The target is serine and arginine rich splicing factor 11 from Euteleosteomorpha, possibly just one domain of it: MNCTTNVVQVTNVSPSTTSEQMRMLFGFLGTIEELKLFPPDESPLPVTSRVCFVKFQESESVGVSQHLTNTVFVDRALIVVPFAEEGKSRAPSLMAESGPLPANRGL

The starting binder is a nanobody, numbered sequentially along its chain: QVQLQESGGGLVQPGGSLRLSCAASGLTSTILIMGWFRQAPGKEREFVAMILSGSGYTDYADSVKGRFTISRDNGKNTVYLQMDSLKPEDTAVYYCAALSTTRLGDLEDEPGISWGQGTQVTVSS

In silico complex, binder last:
Amino acid sequence: MNCTTNVVQVTNVSPSTTSEQMRMLFGFLGTIEELKLFPPDESPLPVTSRVCFVKFQESESVGVSQHLTNTVFVDRALIVVPFAEEGKSRAPSLMAESGPLPANRGL
Amino acid sequence: QVQLQESGGGLVQPGGSLRLSCAASGLTSTILIMGWFRQAPGKEREFVAMILSGSGYTDYADSVKGRFTISRDNGKNTVYLQMDSLKPEDTAVYYCAALSTTRLGDLEDEPGISWGQGTQVTVSS
């Protein structure tokens, strides 16, 4: 069984953080294939935190990005962990957005 | 509002060394990441190296691992890129980049990336 994943779960994200800001941050850490922020940028829901999922092109970026755990971004410390998927299958259930992304690792 | 100034570029023979510096100023935001990117003529800008300001963790593009070293001057917002064993393929304009975040409690500052103007590195065979 392959335990490698290309996806990180990012929690404790400020409710004022946008998906573009998350793309800028995680784009420094690896090539992003997909990124989804919950709630999305346009959501009117009053929340106290957001959750972001980032799928990288290379699984090595998952290890690099975990070093952002406990880094204050906007107003609170991020928690970055590998997203546990059952085996390395094509399971993109959490990665639905494919909009324009900044240049990888340079935006 | 963070401003970045690169220096240290130049012409060098293959196998030679150069050291780039990037000084950050305009300090109204907290810098989280500093790094180096490069762009050769006709090619897309590519990642070279980065350092996390908090932990000091570093990462490198595969093409430069073992040859380039990024470091930071303690107490100053200056990063360096030591480039050894230079190859003609390393010829590019090198840009410093910094990702900053909102200052503590200042909701009007937004996270963002600042770029330097670039410094030319030419490795001539």

Every structure and binding outcome here is a computational prediction, and nothing has been measured in an assay.

Problem: The starting design is the incumbent, and it has no reliable pose, so its CDR3 residue L99 has no known partners. If the binder carries L99->S, does predicted binding get stronger?

Solution: No, it is predicted to weaken. Serine trades a greasy side chain for a small polar one, but this design has no dependable pose either, so contacts cannot explain the drop. L99 stays.

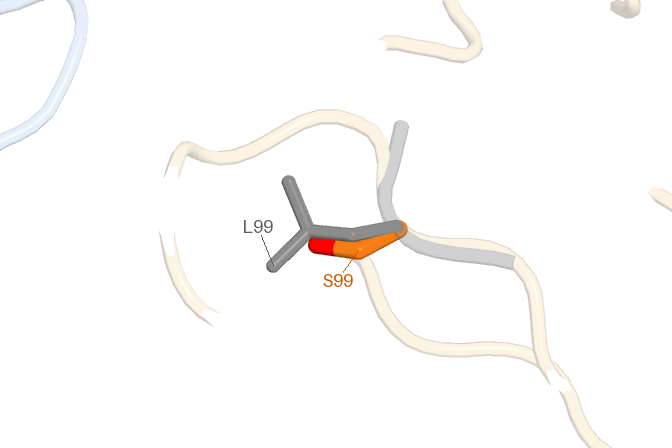
L99->S, with the old binder laid onto the new pose and no target residue near enough to draw; close-ups show the old side chain in gray, the new in orange and target residues in blue. Dashes in these pictures mark polar contacts in a single prediction; a bond that most other predictions lack is treated as absent in the text.

Problem: L99->M keeps the same unplaced CDR3 residue hydrophobic, but makes it unbranched and more flexible. Is there any predicted binding penalty?

Solution: Yes, a penalty. The binder still finds no settled place on the target. Hydrophobicity alone apparently does not substitute for this leucine, which stays.

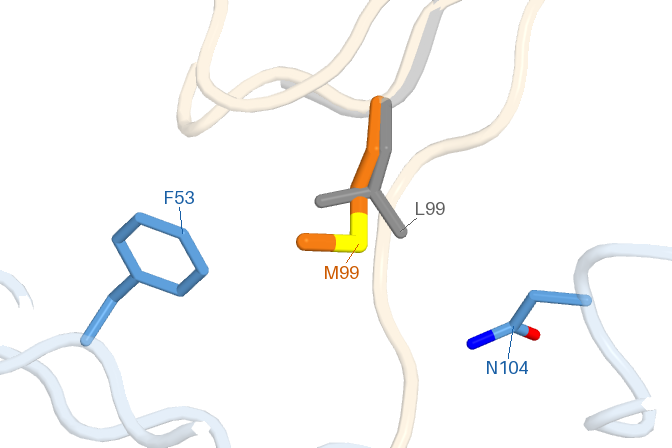
L99->M, with the old binder laid onto the new pose, near target F53 and N104.

Problem: Binder Y57, in CDR2, has no contacts we can trust. What is the call on Y57->R, an aromatic ring for a positive charge: keep, cut, or indifferent?

Solution: Cut; predicted binding worsens. The pose remains uncertain, and there is no telling what the arginine would face.

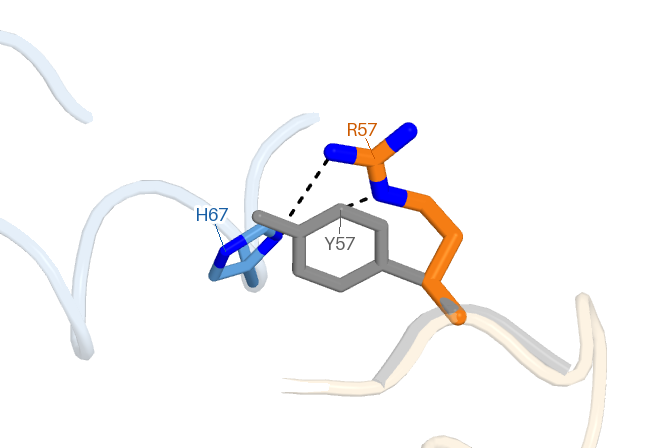
Y57->R, with the old binder laid onto the new pose, near target H67.

Problem: Y57->N puts a small, neutral amide at that same CDR2 position, whose partners are unknown. The claim is that this design and the incumbent are predicted to bind about equally. True or false?

Solution: False; the new design is predicted to bind worse. It yields no trustworthy pose. Both replacements remove the ring, which may be what matters, so Y57 stays.

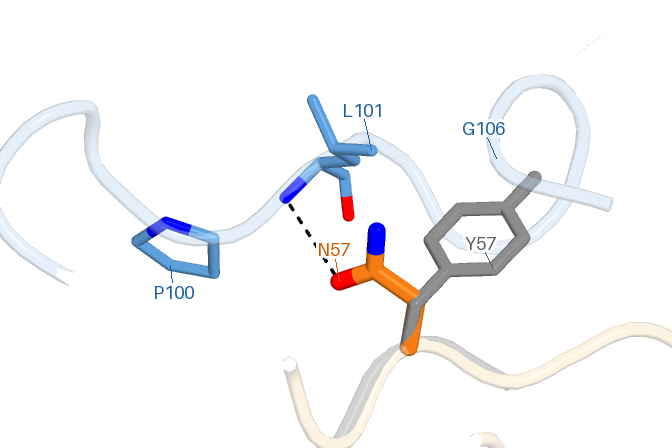
Y57->N, with the old binder laid onto the new pose, near target P100, L101 and G106.

Problem: Binder L32, in CDR1, also lacks established partners. Does L32->Q, a polar side chain of similar size, leave predicted binding unchanged?

Solution: No, it goes down. Glutamine offers hydrogen bonds at the expense of hydrophobic surface, but with the docking unresolved, no particular contact can be blamed. The edit is dropped.

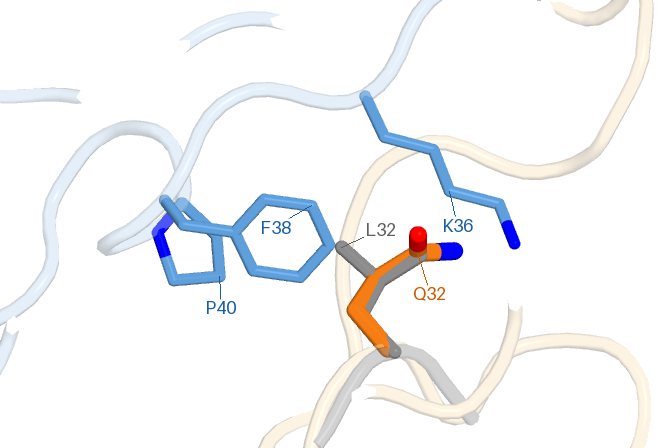
L32->Q, with the old binder laid onto the new pose, near target K36, F38 and P40.

Problem: L52->Q makes the same exchange in CDR2, where the binder's leucine cannot be placed against the target either. Is this design a stronger or a weaker candidate for binding?

Solution: Weaker, the prediction says. Again no convincing complex emerges to explain it, and the starting design remains the incumbent.

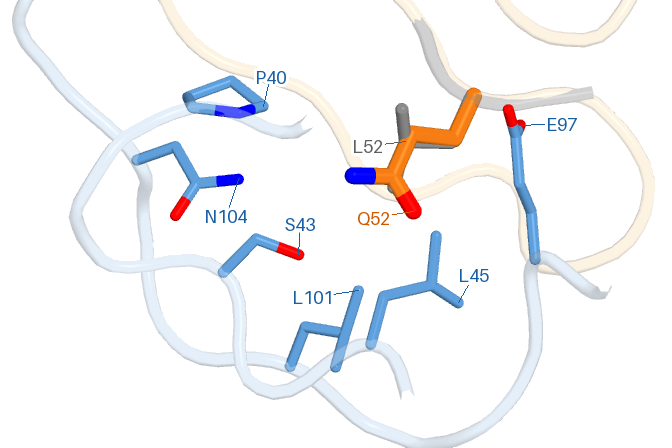
L52->Q, with the old binder laid onto the new pose, near target P40, S43, L45, E97, L101 and N104.

Problem: Binder D109 sits between the acidic E108 and E110 in CDR3, with no identifiable target contact. If the binder carries D109->Y, does predicted binding get stronger?

Solution: Yes, it is predicted to get much stronger. The binder now takes up a definite pose, with Y109 resting against V74 in a target loop. Aspartate is costly to strip of water beside a hydrophobic side chain, whereas a tyrosine ring can cover one, and this probably helps anchor CDR3. Trimming the local negative charge may also help. This design becomes the incumbent.

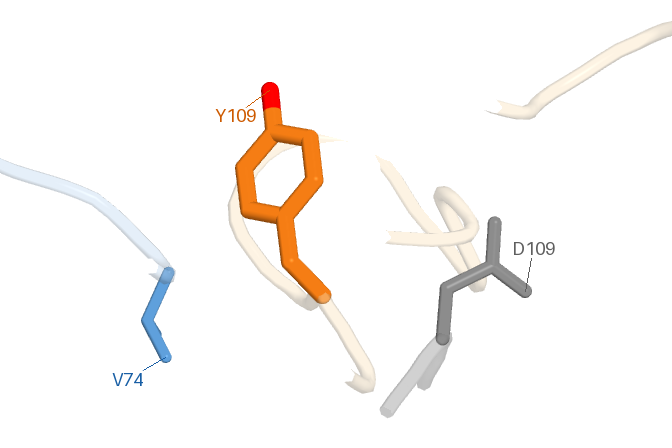
D109->Y, shown with target V74.

Problem: In the new incumbent, the CDR1 residue L32 lies against T71 and F73 on a target strand. Is there any predicted binding penalty from L32->Y?

Solution: Yes, a large one. The binder loses its defined pose. An aromatic ring might seem a natural partner for target F73, but tyrosine is longer and more rigid than leucine and likely does not fit against the strand. L32 stays.

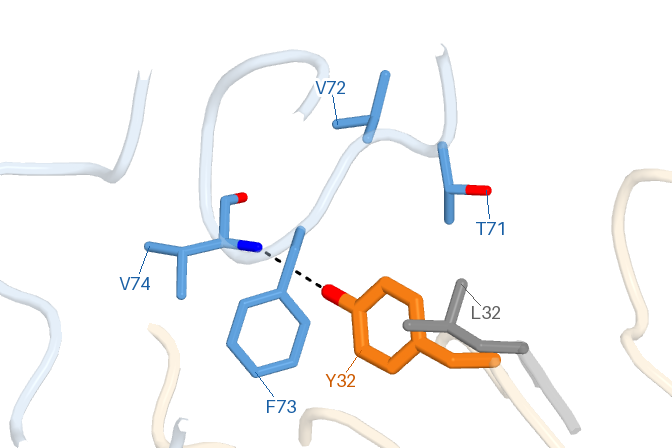
L32->Y, shown with target T71, V72, F73 and V74.

Problem: Binder A98, in CDR3, only grazes F28 on a target helix. What is the call on the much bulkier A98->F: keep, cut, or indifferent?

Solution: Indifferent; predicted binding is flat. F98 makes no consistent contact with the target. The ring presumably points away from the interface, where extra bulk earns nothing, and the incumbent keeps its alanine.

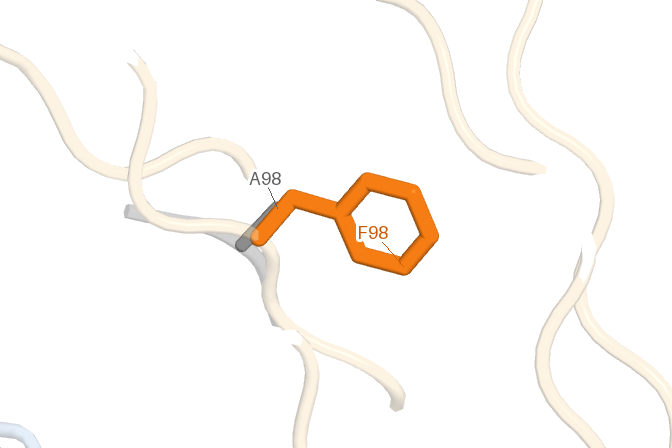
A98->F, with no target residue near enough to draw.

Problem: The binder's CDR2 residue L52 nestles against H67 and L68 on a target helix. The claim is that the L52->K design and the incumbent are predicted to bind about equally. True or false?

Solution: False; the new design is predicted to bind far worse. It no longer docks in a dependable way. Lysine probably brings a charge into a spot that wants a compact hydrophobic side chain, which would also fit the earlier setback with glutamine. The edit is dropped.

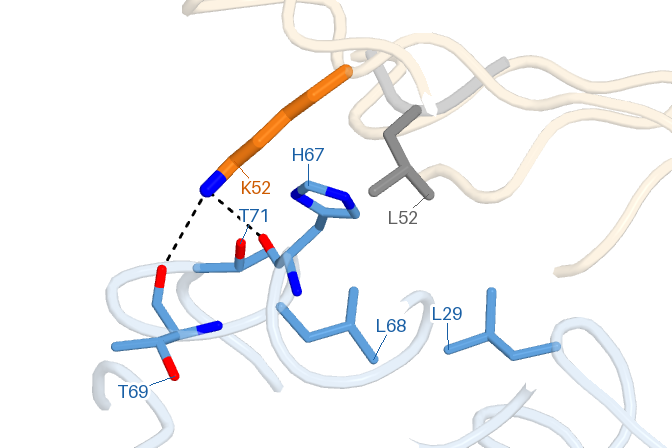
L52->K, shown with target L29, H67, L68, T69 and T71.

Problem: Binder T101, in CDR3, leans on target F73. Does lengthening it with T101->Q leave predicted binding unchanged?

Solution: No, it goes up. Q101 keeps the contact with F73 and adds hydrogen bonds to the backbone of target V72 and V74. Its longer side chain apparently delivers an amide to main-chain groups that threonine cannot reach. Binder D62 also comes close to the like-charged target E60, which is unlikely to help, yet the balance is favorable. The incumbent now carries D109->Y/T101->Q.

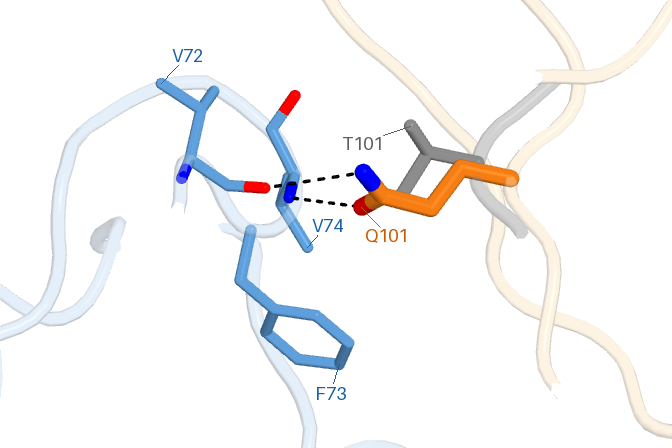
T101->Q, shown with target V72, F73 and V74.

Problem: Binder Q101 touches target F73 and hydrogen-bonds to the backbone of V72 and V74. Is the Q101->F design a stronger or a weaker candidate for binding?

Solution: Much weaker, by the prediction. F101 still meets F73, but its side chain cannot make the hydrogen bonds, and binder P111 loses touch with target V74. The close approach of binder D62 to target E60 disappears too, without rescuing the design. This site seems to value a slim polar group over more hydrophobic surface. Q101 stays.

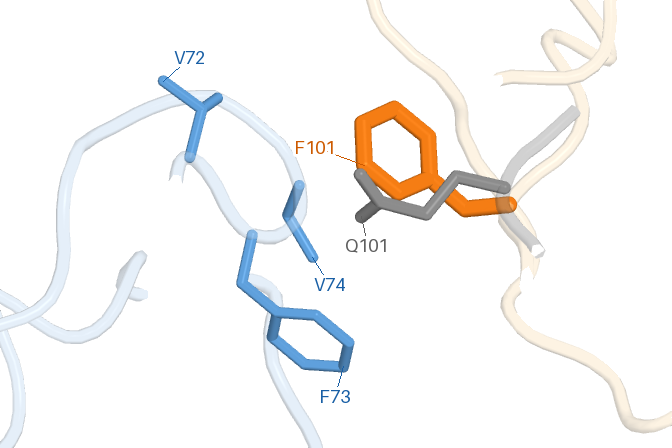
Q101->F, shown with target V72, F73 and V74.

Problem: Q101->P replaces the same glutamine, with its hold on target V72, F73 and V74, by a residue that stiffens the loop. If the binder carries it, does predicted binding get stronger?

Solution: No, it is predicted to weaken sharply. The pose becomes unreliable. Proline has no amide to offer the target's backbone, and its restricted geometry may also bend CDR3 out of shape. The edit is dropped.

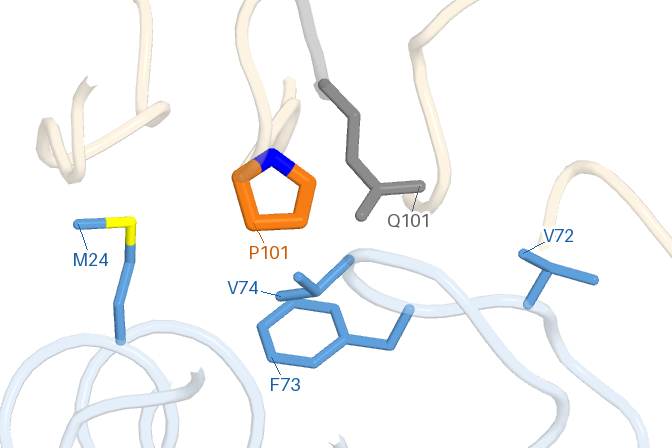
Q101->P, with the variant laid onto the earlier design's pose, shown with target M24, V72, F73 and V74.

Problem: Binder G112, in CDR3, just brushes M24 on a target helix. Is there any predicted binding penalty from G112->P?

Solution: Yes, a heavy one. P112 brushes M24 much as glycine does, but binder Y109 and P111 both come away from target V74. A second proline right after P111 probably denies the loop a shape that glycine allows, so the damage appears at the neighbors. G112 stays.

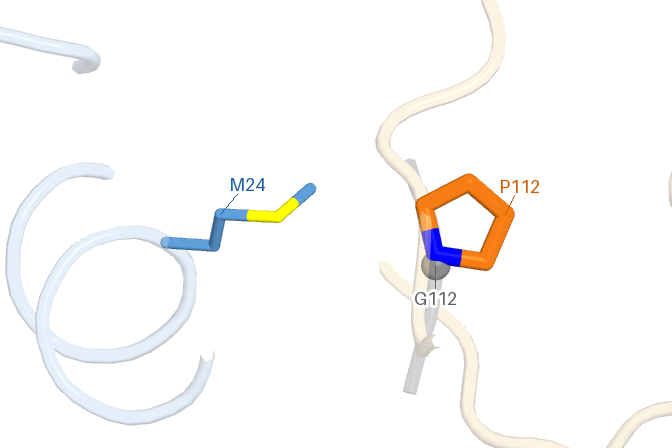
G112->P, shown with target M24.

Problem: L32->F gives CDR1 an aromatic ring with no hydroxyl, where leucine meets target T71 and F73. What is the call: keep, cut, or indifferent?

Solution: Cut; predicted binding worsens greatly. F32 still reaches T71 and F73, but binder Q101 loses its contact with F73 and its hydrogen bond to the V72 backbone. The ring seems to crowd out a neighbor that shares this patch. Since tyrosine also fares badly here, bulk is a likelier culprit than the hydroxyl.

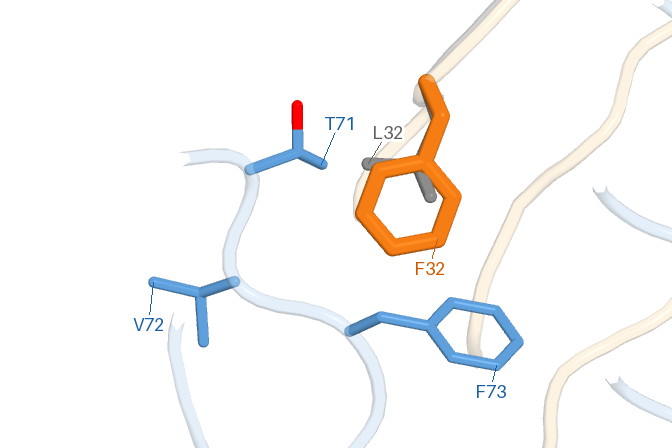
L32->F, shown with target T71, V72 and F73.

Problem: L52->P keeps the CDR2 residue facing target H67 and L68 nonpolar, while shortening and constraining it. The claim is that this design and the incumbent are predicted to bind about equally. True or false?

Solution: False; predicted binding is far worse. No stable placement survives. Proline likely falls short of the helix and may distort CDR2. Along with glutamine and lysine, it suggests that the site needs both leucine's reach and its greasiness, so L52 stays.

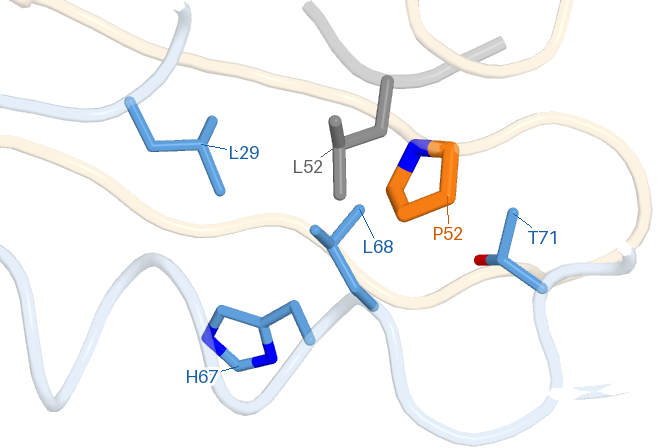
L52->P, shown with target L29, H67, L68 and T71.

Problem: Binder E108, in CDR3, makes only glancing contact with S16 and V74 in the target's loops. Does removing its charge with E108->Q leave predicted binding unchanged?

Solution: Yes, essentially unchanged. Q108 skims V74 and no longer reaches S16. The position probably sits at the watery rim of the interface, where an acid and an amide serve about equally. The incumbent keeps E108.

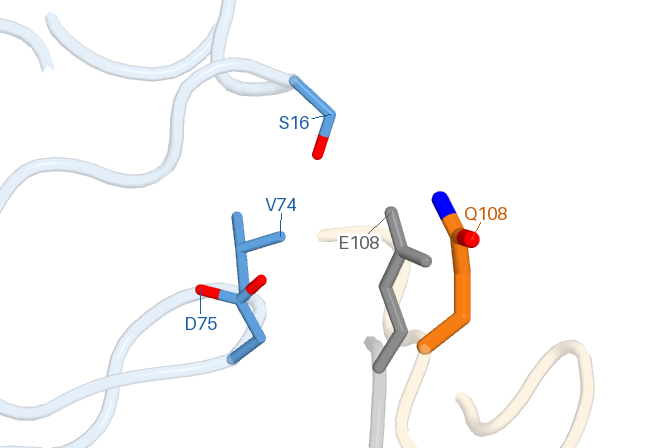
E108->Q, shown with target S16, V74 and D75.

Problem: In the incumbent, the CDR3 residue L99 sits against M24, L25 and F28 on a target helix. Is the L99->K design a stronger or a weaker candidate for binding?

Solution: Far weaker, according to the prediction. The binder's placement becomes uncertain. These target residues form an oily patch with nothing to offset a buried charge. Serine and methionine also do worse here, though in a binder with no settled pose, so leucine's branched shape may matter as well as its hydrophobicity. L99 stays.

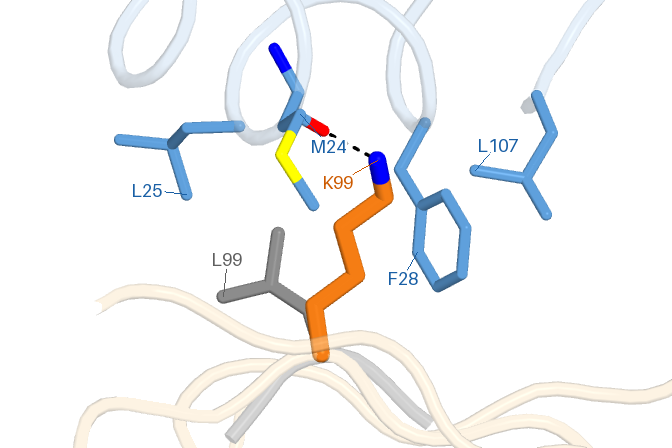
L99->K, shown with target M24, L25, F28 and L107.

Problem: Binder P111, in CDR3, contacts target Q21, F73 and V74. If the binder carries P111->V, does predicted binding get stronger?

Solution: Yes, it is predicted to get stronger. V111 keeps Q21 and F73 and exchanges V74 for M24. Elsewhere, binder M50 gains contact with target L29, and binder Y109 with target D75. In return, binder Q101 gives up its hydrogen bond to the V72 backbone, and binder I113 leaves target F28. Valine probably lets the loop resettle while lodging a branched hydrophobic group between helix and strand, though no single contact clearly accounts for the gain. The edit is kept.

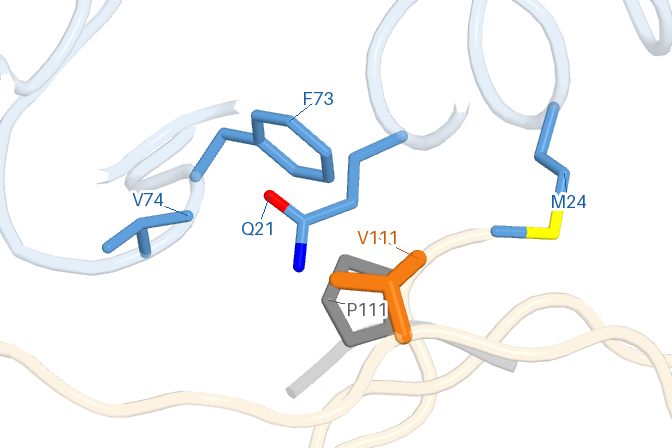
P111->V, shown with target Q21, M24, F73 and V74.

The best design overall carries D109->Y/T101->Q/P111->V. It has a confidently modelled interface and is predicted to bind far better than the starting nanobody.

Its sequence is: QVQLQESGGGLVQPGGSLRLSCAASGLTSTILIMGWFRQAPGKEREFVAMILSGSGYTDYADSVKGRFTISRDNGKNTVYLQMDSLKPEDTAVYYCAALSQTRLGDLEYEVGISWGQGTQVTVSS

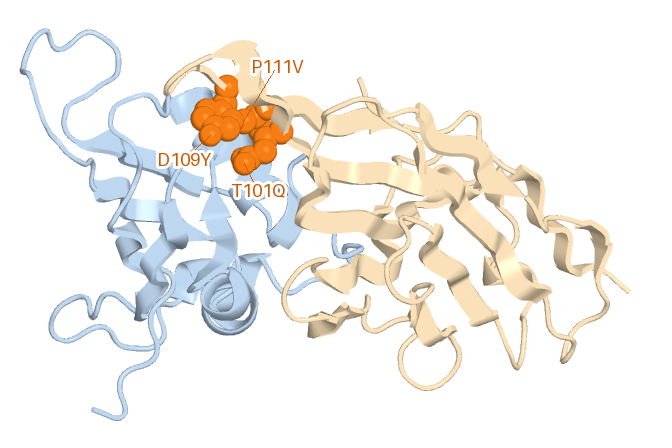
The whole final complex, with the target in pale blue, the binder in pale orange and the side chains that differ from the start as orange spheres.

The predictions favor a binder that covers this target's hydrophobic helical surface with well-fitted nonpolar side chains. Binder L99 lies on target M24, L25 and F28, and binder I33, F37, M50 and A97 also gather around F28. Binder L52 covers target H67 and L68, with Y57 alongside on V64 and H67. Leucine at 52 and 99 and tyrosine at 57 beat every replacement tried, although the evidence at 57 comes only from designs without a settled pose.

Around target F73 and V74, the predictions favor leucine at binder position 32, a glutamine at 101 that can hydrogen-bond to the V74 backbone, and valine at 111. The largest predicted gain comes from tyrosine at 109, which ends up against target V74 and D75 while its backbone hydrogen-bonds to target Q21.

Other modelled contacts go untested by any edit. Binder D59 forms a salt bridge with target R105, which binder F37 and F47 also touch. Binder F37, I113 and W115 surround the target's L107, and the backbone of the binder's own L107 hydrogen-bonds to target S16.

The predictions disfavor polar or charged side chains at binder positions 32, 52 and 99, aromatic bulk at 32 and 101, and proline at 52, 101 and 112. Enlarging A98 or neutralizing E108 makes little difference. What they favor is hydrophobic cover sized to each patch, an amide where the target exposes its backbone, and a CDR3 flexible enough to present both.